# Side-chain edits to a minibinder against a bacterial Bro-N domain protein

The target is a bacterial Bro-N domain-containing protein, and the sequence used may represent just one of its domains. The site is mainly helical, with aromatic and small side chains set among charged ones. The binder is a helical protein of 80 residues.

Target sequence: MNNLPQIFTNPKFGEVRSIEIDGKIYFVASDIAKALGYQNTSEAIKYHCKGVAKCYIPTNGGNQEMNVIPEGDIYRLAAKSELPGAEEFESWIFDEVLPTI

Starting binder: SELRRALVRARAAYGRSAGDNREDYRAVLRAHAAYSDSQRTGESREALRQVQALHERSSGFPPEYQRLLAAMVKELEAEQ

This is the structural model for those sequences.
Amino acid sequence: MNNLPQIFTNPKFGEVRSIEIDGKIYFVASDIAKALGYQNTSEAIKYHCKGVAKCYIPTNGGNQEMNVIPEGDIYRLAAKSELPGAEEFESWIFDEVLPTI
Amino acid sequence: SELRRALVRARAAYGRSAGDNREDYRAVLRAHAAYSDSQRTGESREALRQVQALHERSSGFPPEYQRLLAAMVKELEAEQ
């Protein structure tokens, strides 16, 4: 049995991986922070996210333990981002990614 | 849903503003984050306090932001 991440790709923002845990949708935190232009993604997640969980995610190099975050933490990261156009990322997530899940 | 439509409209209004209402929009995003958490956890009391407090001081916000806040308050109050 595999709980494989669903991968969403955008030319501007790269890849964002989502995974379902106990019926709830989470996102790989580093994917979100990277897309929002944070230089130190670990620091951004530590200081701004409230619902961080750990999850093993399949990668080409094997399963890796990664931080995953709920939808609300996406908005917290977006609200603190200095990236011009962070609202465009929010639009992509809300209008295209979340409805597909 | 009324809340989903309100969110779409608020984001569109912010996009048209070319950043003029950035701090107000960021406050609304943080309120929405609290709302989103409450829907995941089932614990809506704190989210209601946060969203309601912002809504009460939102008279200078663009109307689309005010409507989104009102929609969130309405949903959260119904959950009490």
């Amino acid at each position: 049995m595999n709980n494989l991440p669903q991968i969403f790709t955008n030319p501007k923002f790269g890849e964002v991986r989502s995974i379902e845990i106990d019926g709830k949708i989470y996102f790989v935190a580093s994917d979100i922070a990277k897309a929002l232009g944070y230089q130190n993604t670990s620091e951004a997640i530590k200081y701004h996210c409230k619902g961080v969980a750990k999850c093993y995610i399949p990668t080409n190099g094997g399963n890796q333990e990664m931080n995953v975050i709920p939808e609300g933490d996406i908005y917290r990261l977006a609200a603190k981002s200095e990236l011009p156009g962070a609202e465009e990322f929010e639009s992509w997530i809300f209008d295209e990614v979340l409805p597909t899940i | 849903s009324e809340l989903r439509r309100a969110l779409v409209r608020a984001r569109a209004a912010y996009g048209r503003s070319a950043g003029d209402n950035r701090e107000d929009y960021r406050a609304v995003l943080r309120a929405h984050a609290a709302y989103s958490d409450s829907q995941r956890t089932g614990e809506s009391r704190e989210a209601l306090r946060q969203v309601q407090a912002l809504h009460e001081r939102s008279s200078g916000f663009p109307p689309e932001y005010q409507r989104l806040l009102a929609a969130m308050v309405k949903e959260l109050e119904a959950e009490q």

All structures are computer models, and every effect on binding is predicted from them rather than measured. Each step edits the reference, meaning the best design so far, and is compared with it.

## Step 1: leucine 7 to phenylalanine

Changing leucine 7 to phenylalanine enhances predicted binding. In the binder's first helix, Leu7 touches only target Phe94, whereas Phe7 reaches both Phe94 and Tyr75. The larger ring probably covers this aromatic patch better, although binder Arg4 loses contact with Phe94. The variant becomes the reference.

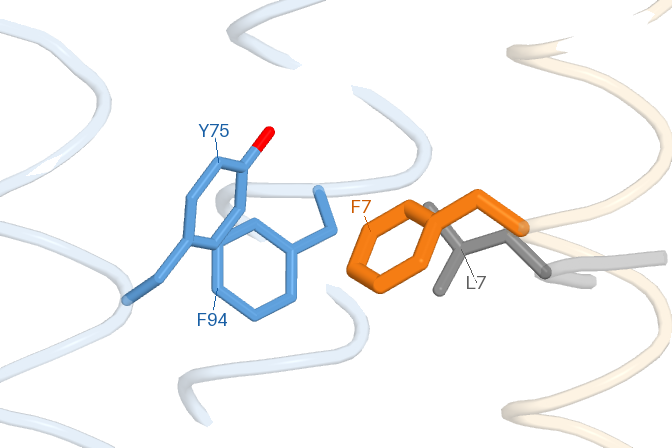
Leucine 7 to phenylalanine beside target Tyr75 and Phe94, with the old side chain gray, the new one orange and target residues blue. Throughout, dashed lines are the polar contacts of just the one model drawn; the text follows the consensus of the predictions, so the two can differ.

## Step 2: arginine 26 to lysine, glutamine 66 to arginine

Adding arginine 26 to lysine and glutamine 66 to arginine should make binding about the same. In the second helix, Lys26 keeps arginine's contact with target Ala79 and its salt bridge to Glu82, giving up a hydrogen bond to the Ala79 backbone. Position 66, in the fourth helix, makes no lasting target contact either way. The reference stands.

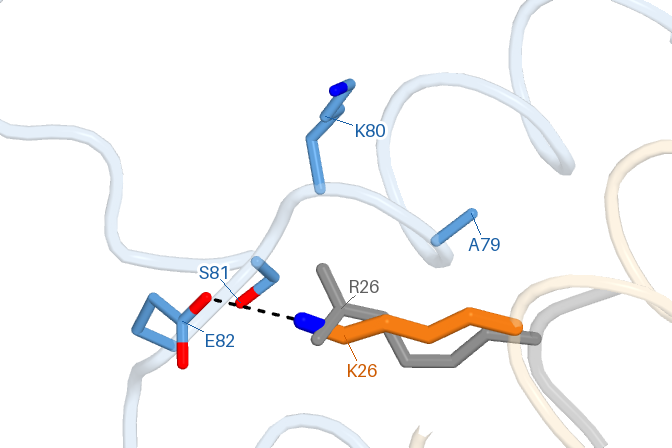
Arginine 26 to lysine, with target Ala79, Lys80, Ser81 and Glu82.

## Step 3: arginine 26 to aspartate, aspartate 37 to glutamine

Arginine 26 to aspartate with aspartate 37 to glutamine is predicted to reduce binding greatly. The binder adopts a different pose, in which Asp26 pairs with target Lys50 and Arg76 instead of Glu82. Gln37 lacks the salt bridge that Asp37 makes to Arg76. Removing both original charge pairs plausibly unseats the second helix, and the edits are dropped.

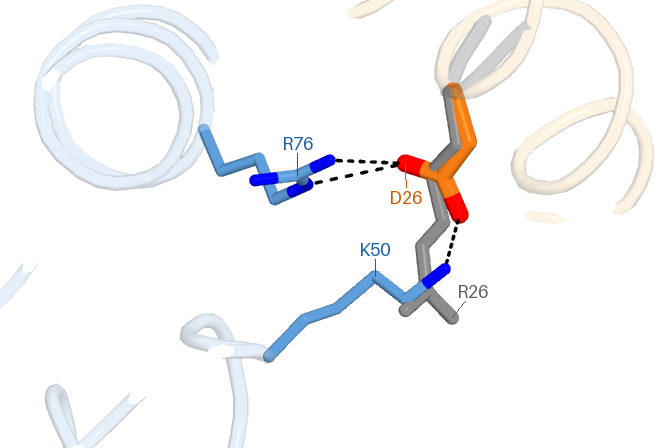
Arginine 26 to aspartate near target Lys50 and Arg76, with the old binder laid onto the new pose.

## Step 4: arginine 4 to tyrosine, tyrosine 14 to tryptophan

Against the reference, arginine 4 to tyrosine and tyrosine 14 to tryptophan are predicted to leave a much poorer binder. Tyr4 replaces a salt bridge to target Glu71 with a hydrogen bond, and Trp14 loses tyrosine's contact with Glu87. The pose shifts, bringing binder Val8 against target Leu98 and Pro99 but pulling Phe7 off the aromatic patch, which may explain the loss. Neither edit is kept.

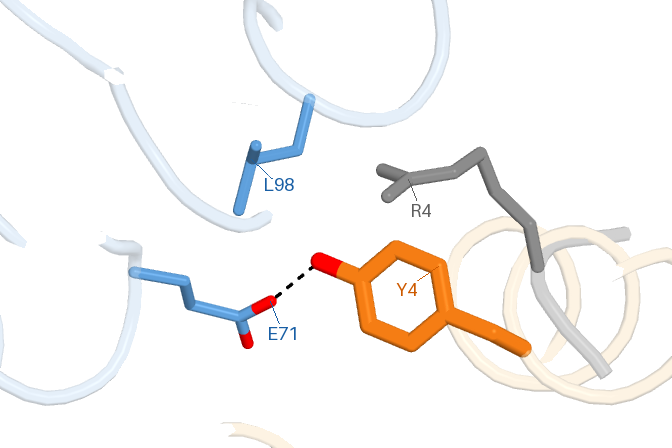
Arginine 4 to tyrosine near target Glu71 and Leu98, with the old binder laid onto the new pose.

## Step 5: leucine 29 to valine, alanine 33 to isoleucine

With leucine 29 to valine and alanine 33 to isoleucine, predicted binding is sharply diminished. The variant cannot be placed reliably on the target. In the reference, Leu29 rests against target Ala78 and Ala79, and Ala33 against Gly72, Tyr75 and Arg76. Valine may be too short or isoleucine too bulky, and both suit helices less well. The pair is discarded.

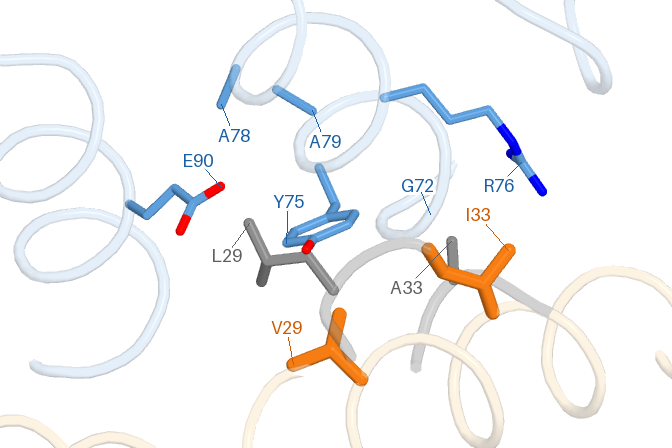
Alanine 33 to isoleucine and leucine 29 to valine, with target Gly72, Tyr75, Arg76, Ala78, Ala79 and Glu90.

## Step 6: alanine 18 to glycine, histidine 32 to tyrosine

Introducing alanine 18 to glycine and histidine 32 to tyrosine should tighten binding. Loop position 18 has no persistent target contact in either form. His32 touches target Tyr75, while Tyr32 also reaches Phe94. Binder Arg4 regains Phe94 and Leu29 meets Tyr75, though Ala33 and Ser36 lose contacts. Fuller coverage of the aromatic patch is plausible, but a loop effect cannot be excluded. Both edits enter the reference.

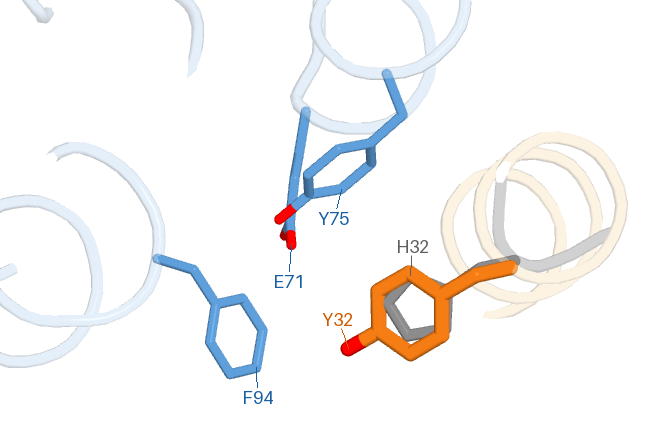
Histidine 32 to tyrosine, with target Glu71, Tyr75 and Phe94.

## Step 7: arginine 4 to glutamate, alanine 34 to serine

The variant carrying arginine 4 to glutamate and alanine 34 to serine has reduced predicted binding. Arg4 lies against target Phe94 and hydrogen-bonds to its backbone, and Glu4 does neither. Glutamate cannot normally donate that bond and may be repelled by nearby acidic residues. Ser34, like alanine, only grazes target Arg76. The reference is unchanged.

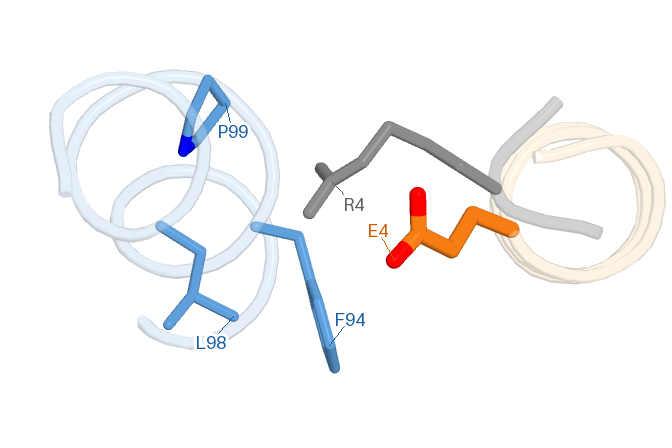
Arginine 4 to glutamate, with target Phe94, Leu98 and Pro99.

## Step 8: serine 36 to arginine

Serine 36 to arginine is predicted to leave a far poorer binder. Ser36 just brushes target Glu71 and Gly72, and with arginine there, no dependable binding arrangement emerges. Despite the nearby negative charge, the helices probably approach too closely for so long a side chain. Serine stays.

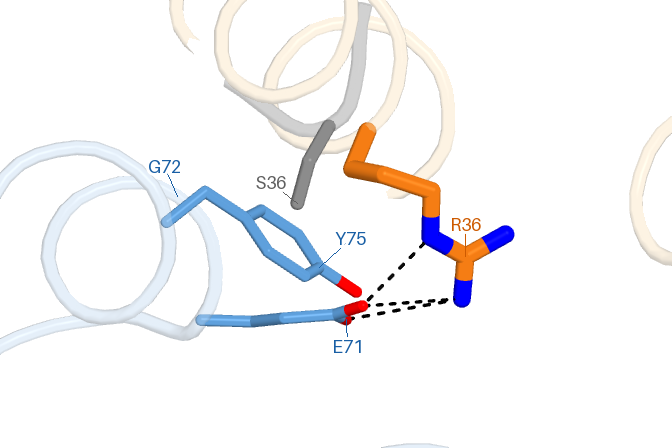
Serine 36 to arginine, with target Glu71, Gly72 and Tyr75.

## Step 9: arginine 26 to lysine, tyrosine 32 to leucine

Combining arginine 26 to lysine with tyrosine 32 to leucine enhances predicted binding. Lys26 again keeps its contacts with target Ala79 and Glu82. Leu32 retains Tyr75 but not Phe94, and binder Ser36 recovers its Tyr75 contact and its hydrogen bond to the Gly72 backbone. Binder Arg11 loses Phe94, and Leu29 loses Tyr75. The smaller leucine may let the helix settle closer, although its effect is not isolated. Both edits carry forward.

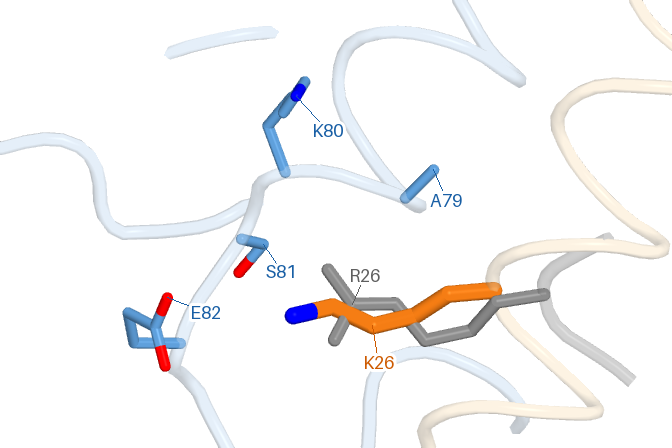
Arginine 26 to lysine, with target Ala79, Lys80, Ser81 and Glu82.

## Step 10: valine 8 to tyrosine, leucine 29 to phenylalanine

Adding valine 8 to tyrosine and leucine 29 to phenylalanine should make binding much weaker. Val8 scarcely reaches target Asp95, while Tyr8 contacts it and hydrogen-bonds to the Phe94 backbone. Phe29 keeps Ala78 but trades Ala79 and Glu90 for Tyr75 and Phe94, and binder Arg11 exchanges Glu90 for Phe94. The new contacts do not explain the loss, though crowding around the aromatic patch is possible. Both edits are dropped.

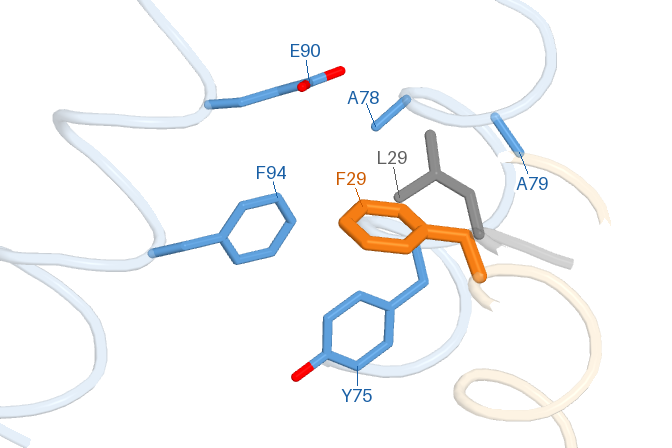
Leucine 29 to phenylalanine, with target Tyr75, Ala78, Ala79, Glu90 and Phe94.

## Step 11: leucine 29 to lysine, arginine 30 to valine

The effect of leucine 29 to lysine with arginine 30 to valine is to reduce predicted binding. Lys29 gains salt bridges to target Glu87 and Glu90 but loses Ala78, and Val30 loses arginine's faint contact with Ala79. The charge pairs may not repay the loss of leucine's nonpolar fit. The reference stands.

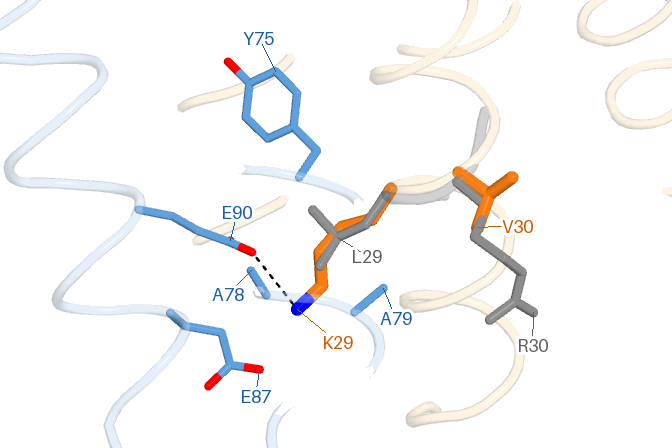
Leucine 29 to lysine and arginine 30 to valine, with target Tyr75, Ala78, Ala79, Glu87 and Glu90.

## Step 12: valine 8 to arginine, arginine 30 to isoleucine

Against the reference, valine 8 to arginine and arginine 30 to isoleucine are predicted to give a better binder. Arg8, like valine, only skims target Asp95. Ile30 sits against target Arg76 and Ala79, where arginine hardly engages. Added nonpolar contact and better charge matching could both contribute. The variant becomes the reference.

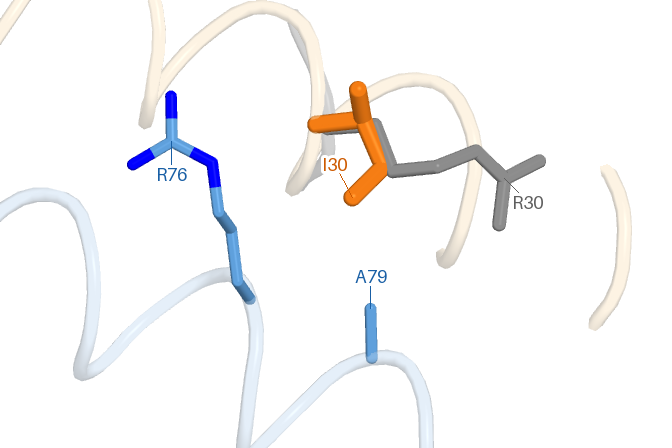
Arginine 30 to isoleucine, with target Arg76 and Ala79.

## Step 13: phenylalanine 7 to isoleucine, leucine 32 to aspartate

With phenylalanine 7 to isoleucine and leucine 32 to aspartate, predicted binding is greatly diminished. The binder's placement becomes uncertain. Both original residues touch target Tyr75, and Phe7 also covers Phe94, so removing a ring while introducing a charge probably disrupts this hydrophobic contact. Neither edit is kept.

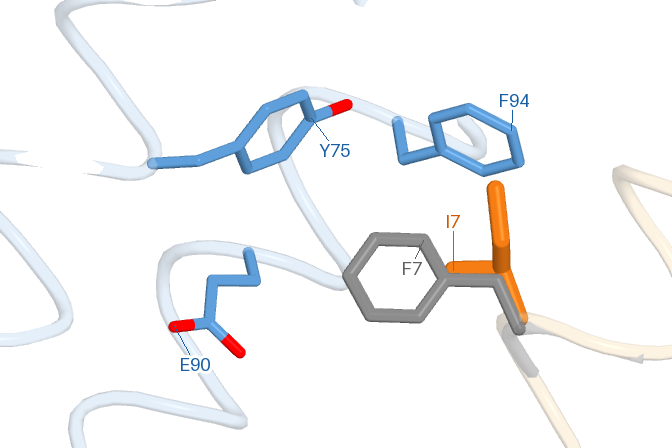
Phenylalanine 7 to isoleucine near target Tyr75, Glu90 and Phe94, with the variant laid onto the earlier design's pose.

## Step 14: alanine 33 to isoleucine, alanine 34 to glutamate

Introducing alanine 33 to isoleucine and alanine 34 to glutamate should weaken binding severely. No trustworthy complex results. Ala33 fits against target Gly72 and Arg76, while Ala34 is peripheral to Arg76. The recurrence of Ile33 from step 5 suggests a lack of room, though neither step tests it alone. The reference is retained.

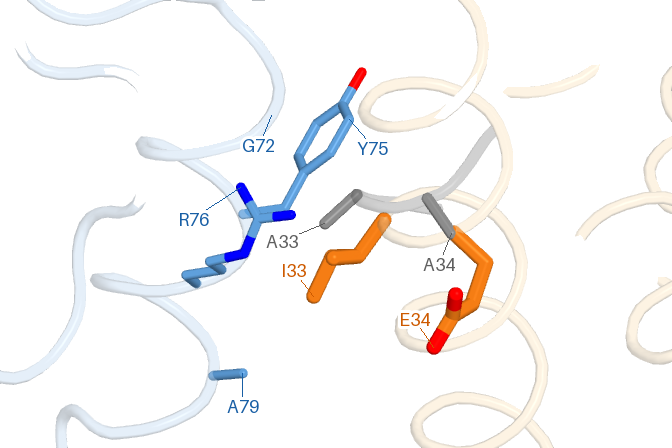
Alanine 33 to isoleucine and alanine 34 to glutamate, with target Gly72, Tyr75, Arg76 and Ala79.

## Step 15: glycine 18 to proline

Glycine 18 to proline does essentially nothing to predicted binding. Neither residue holds a target contact, and the loop appears to tolerate the stiffer backbone. Glycine stays.

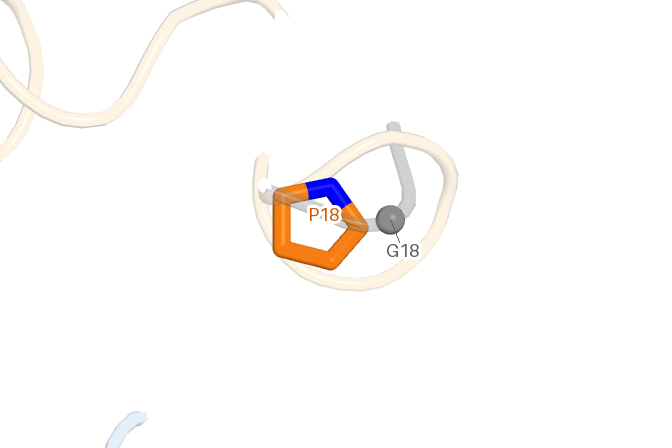
Glycine 18 to proline, with no target residue close enough to be drawn.

## Step 16: leucine 32 to arginine, alanine 33 to valine

Leucine 32 to arginine with alanine 33 to valine is predicted to leave a much poorer binder. The model finds no convincing placement. Arginine puts a charge where leucine meets target Tyr75, and valine adds bulk where alanine meets Gly72 and Arg76. Either could be responsible, and both are dropped.

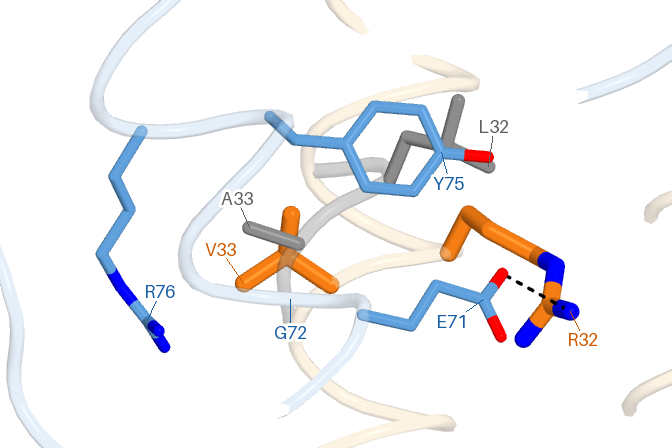
Alanine 33 to valine and leucine 32 to arginine, with target Glu71, Gly72, Tyr75 and Arg76.

## The final design

The best design comes from step 12 and is predicted to bind far better than the start, with a confidently modelled interface. It differs from the start at Phe7, Arg8, Gly18, Lys26, Ile30 and Leu32.

Final binder: SELRRAFRRARAAYGRSGGDNREDYKAVLIALAAYSDSQRTGESREALRQVQALHERSSGFPPEYQRLLAAMVKELEAEQ

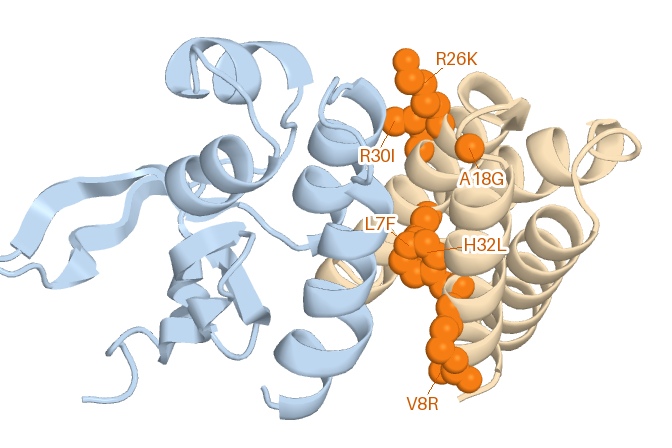
The final complex, with the target pale blue, the binder pale orange and side chains that differ from the start as orange spheres.

## What the predictions favor

The predictions favor hydrophobic coverage of target Tyr75 and Phe94 by binder Phe7, with Leu32 alongside Tyr75. Along the target helix bearing Arg76, Ala78 and Ala79, they favor binder Leu29 and Ile30. Near target Gly72, binder positions 33 and 36 appear to need small side chains.

Polar contacts surround this center. The predictions support arginine at binder position 4, a positive residue at 26 near target Glu82, and Asp37 opposite target Arg76. Binder Arg11 bonds to target Ser91 and Asp95, and binder Tyr25 to target Glu90, although neither is tested by an edit.

The changes to avoid are bulk at binder positions 33 and 36, charge at 29 or 32, and charge reversal at 4 or 26. Apart from position 36, these cautions rest on paired edits.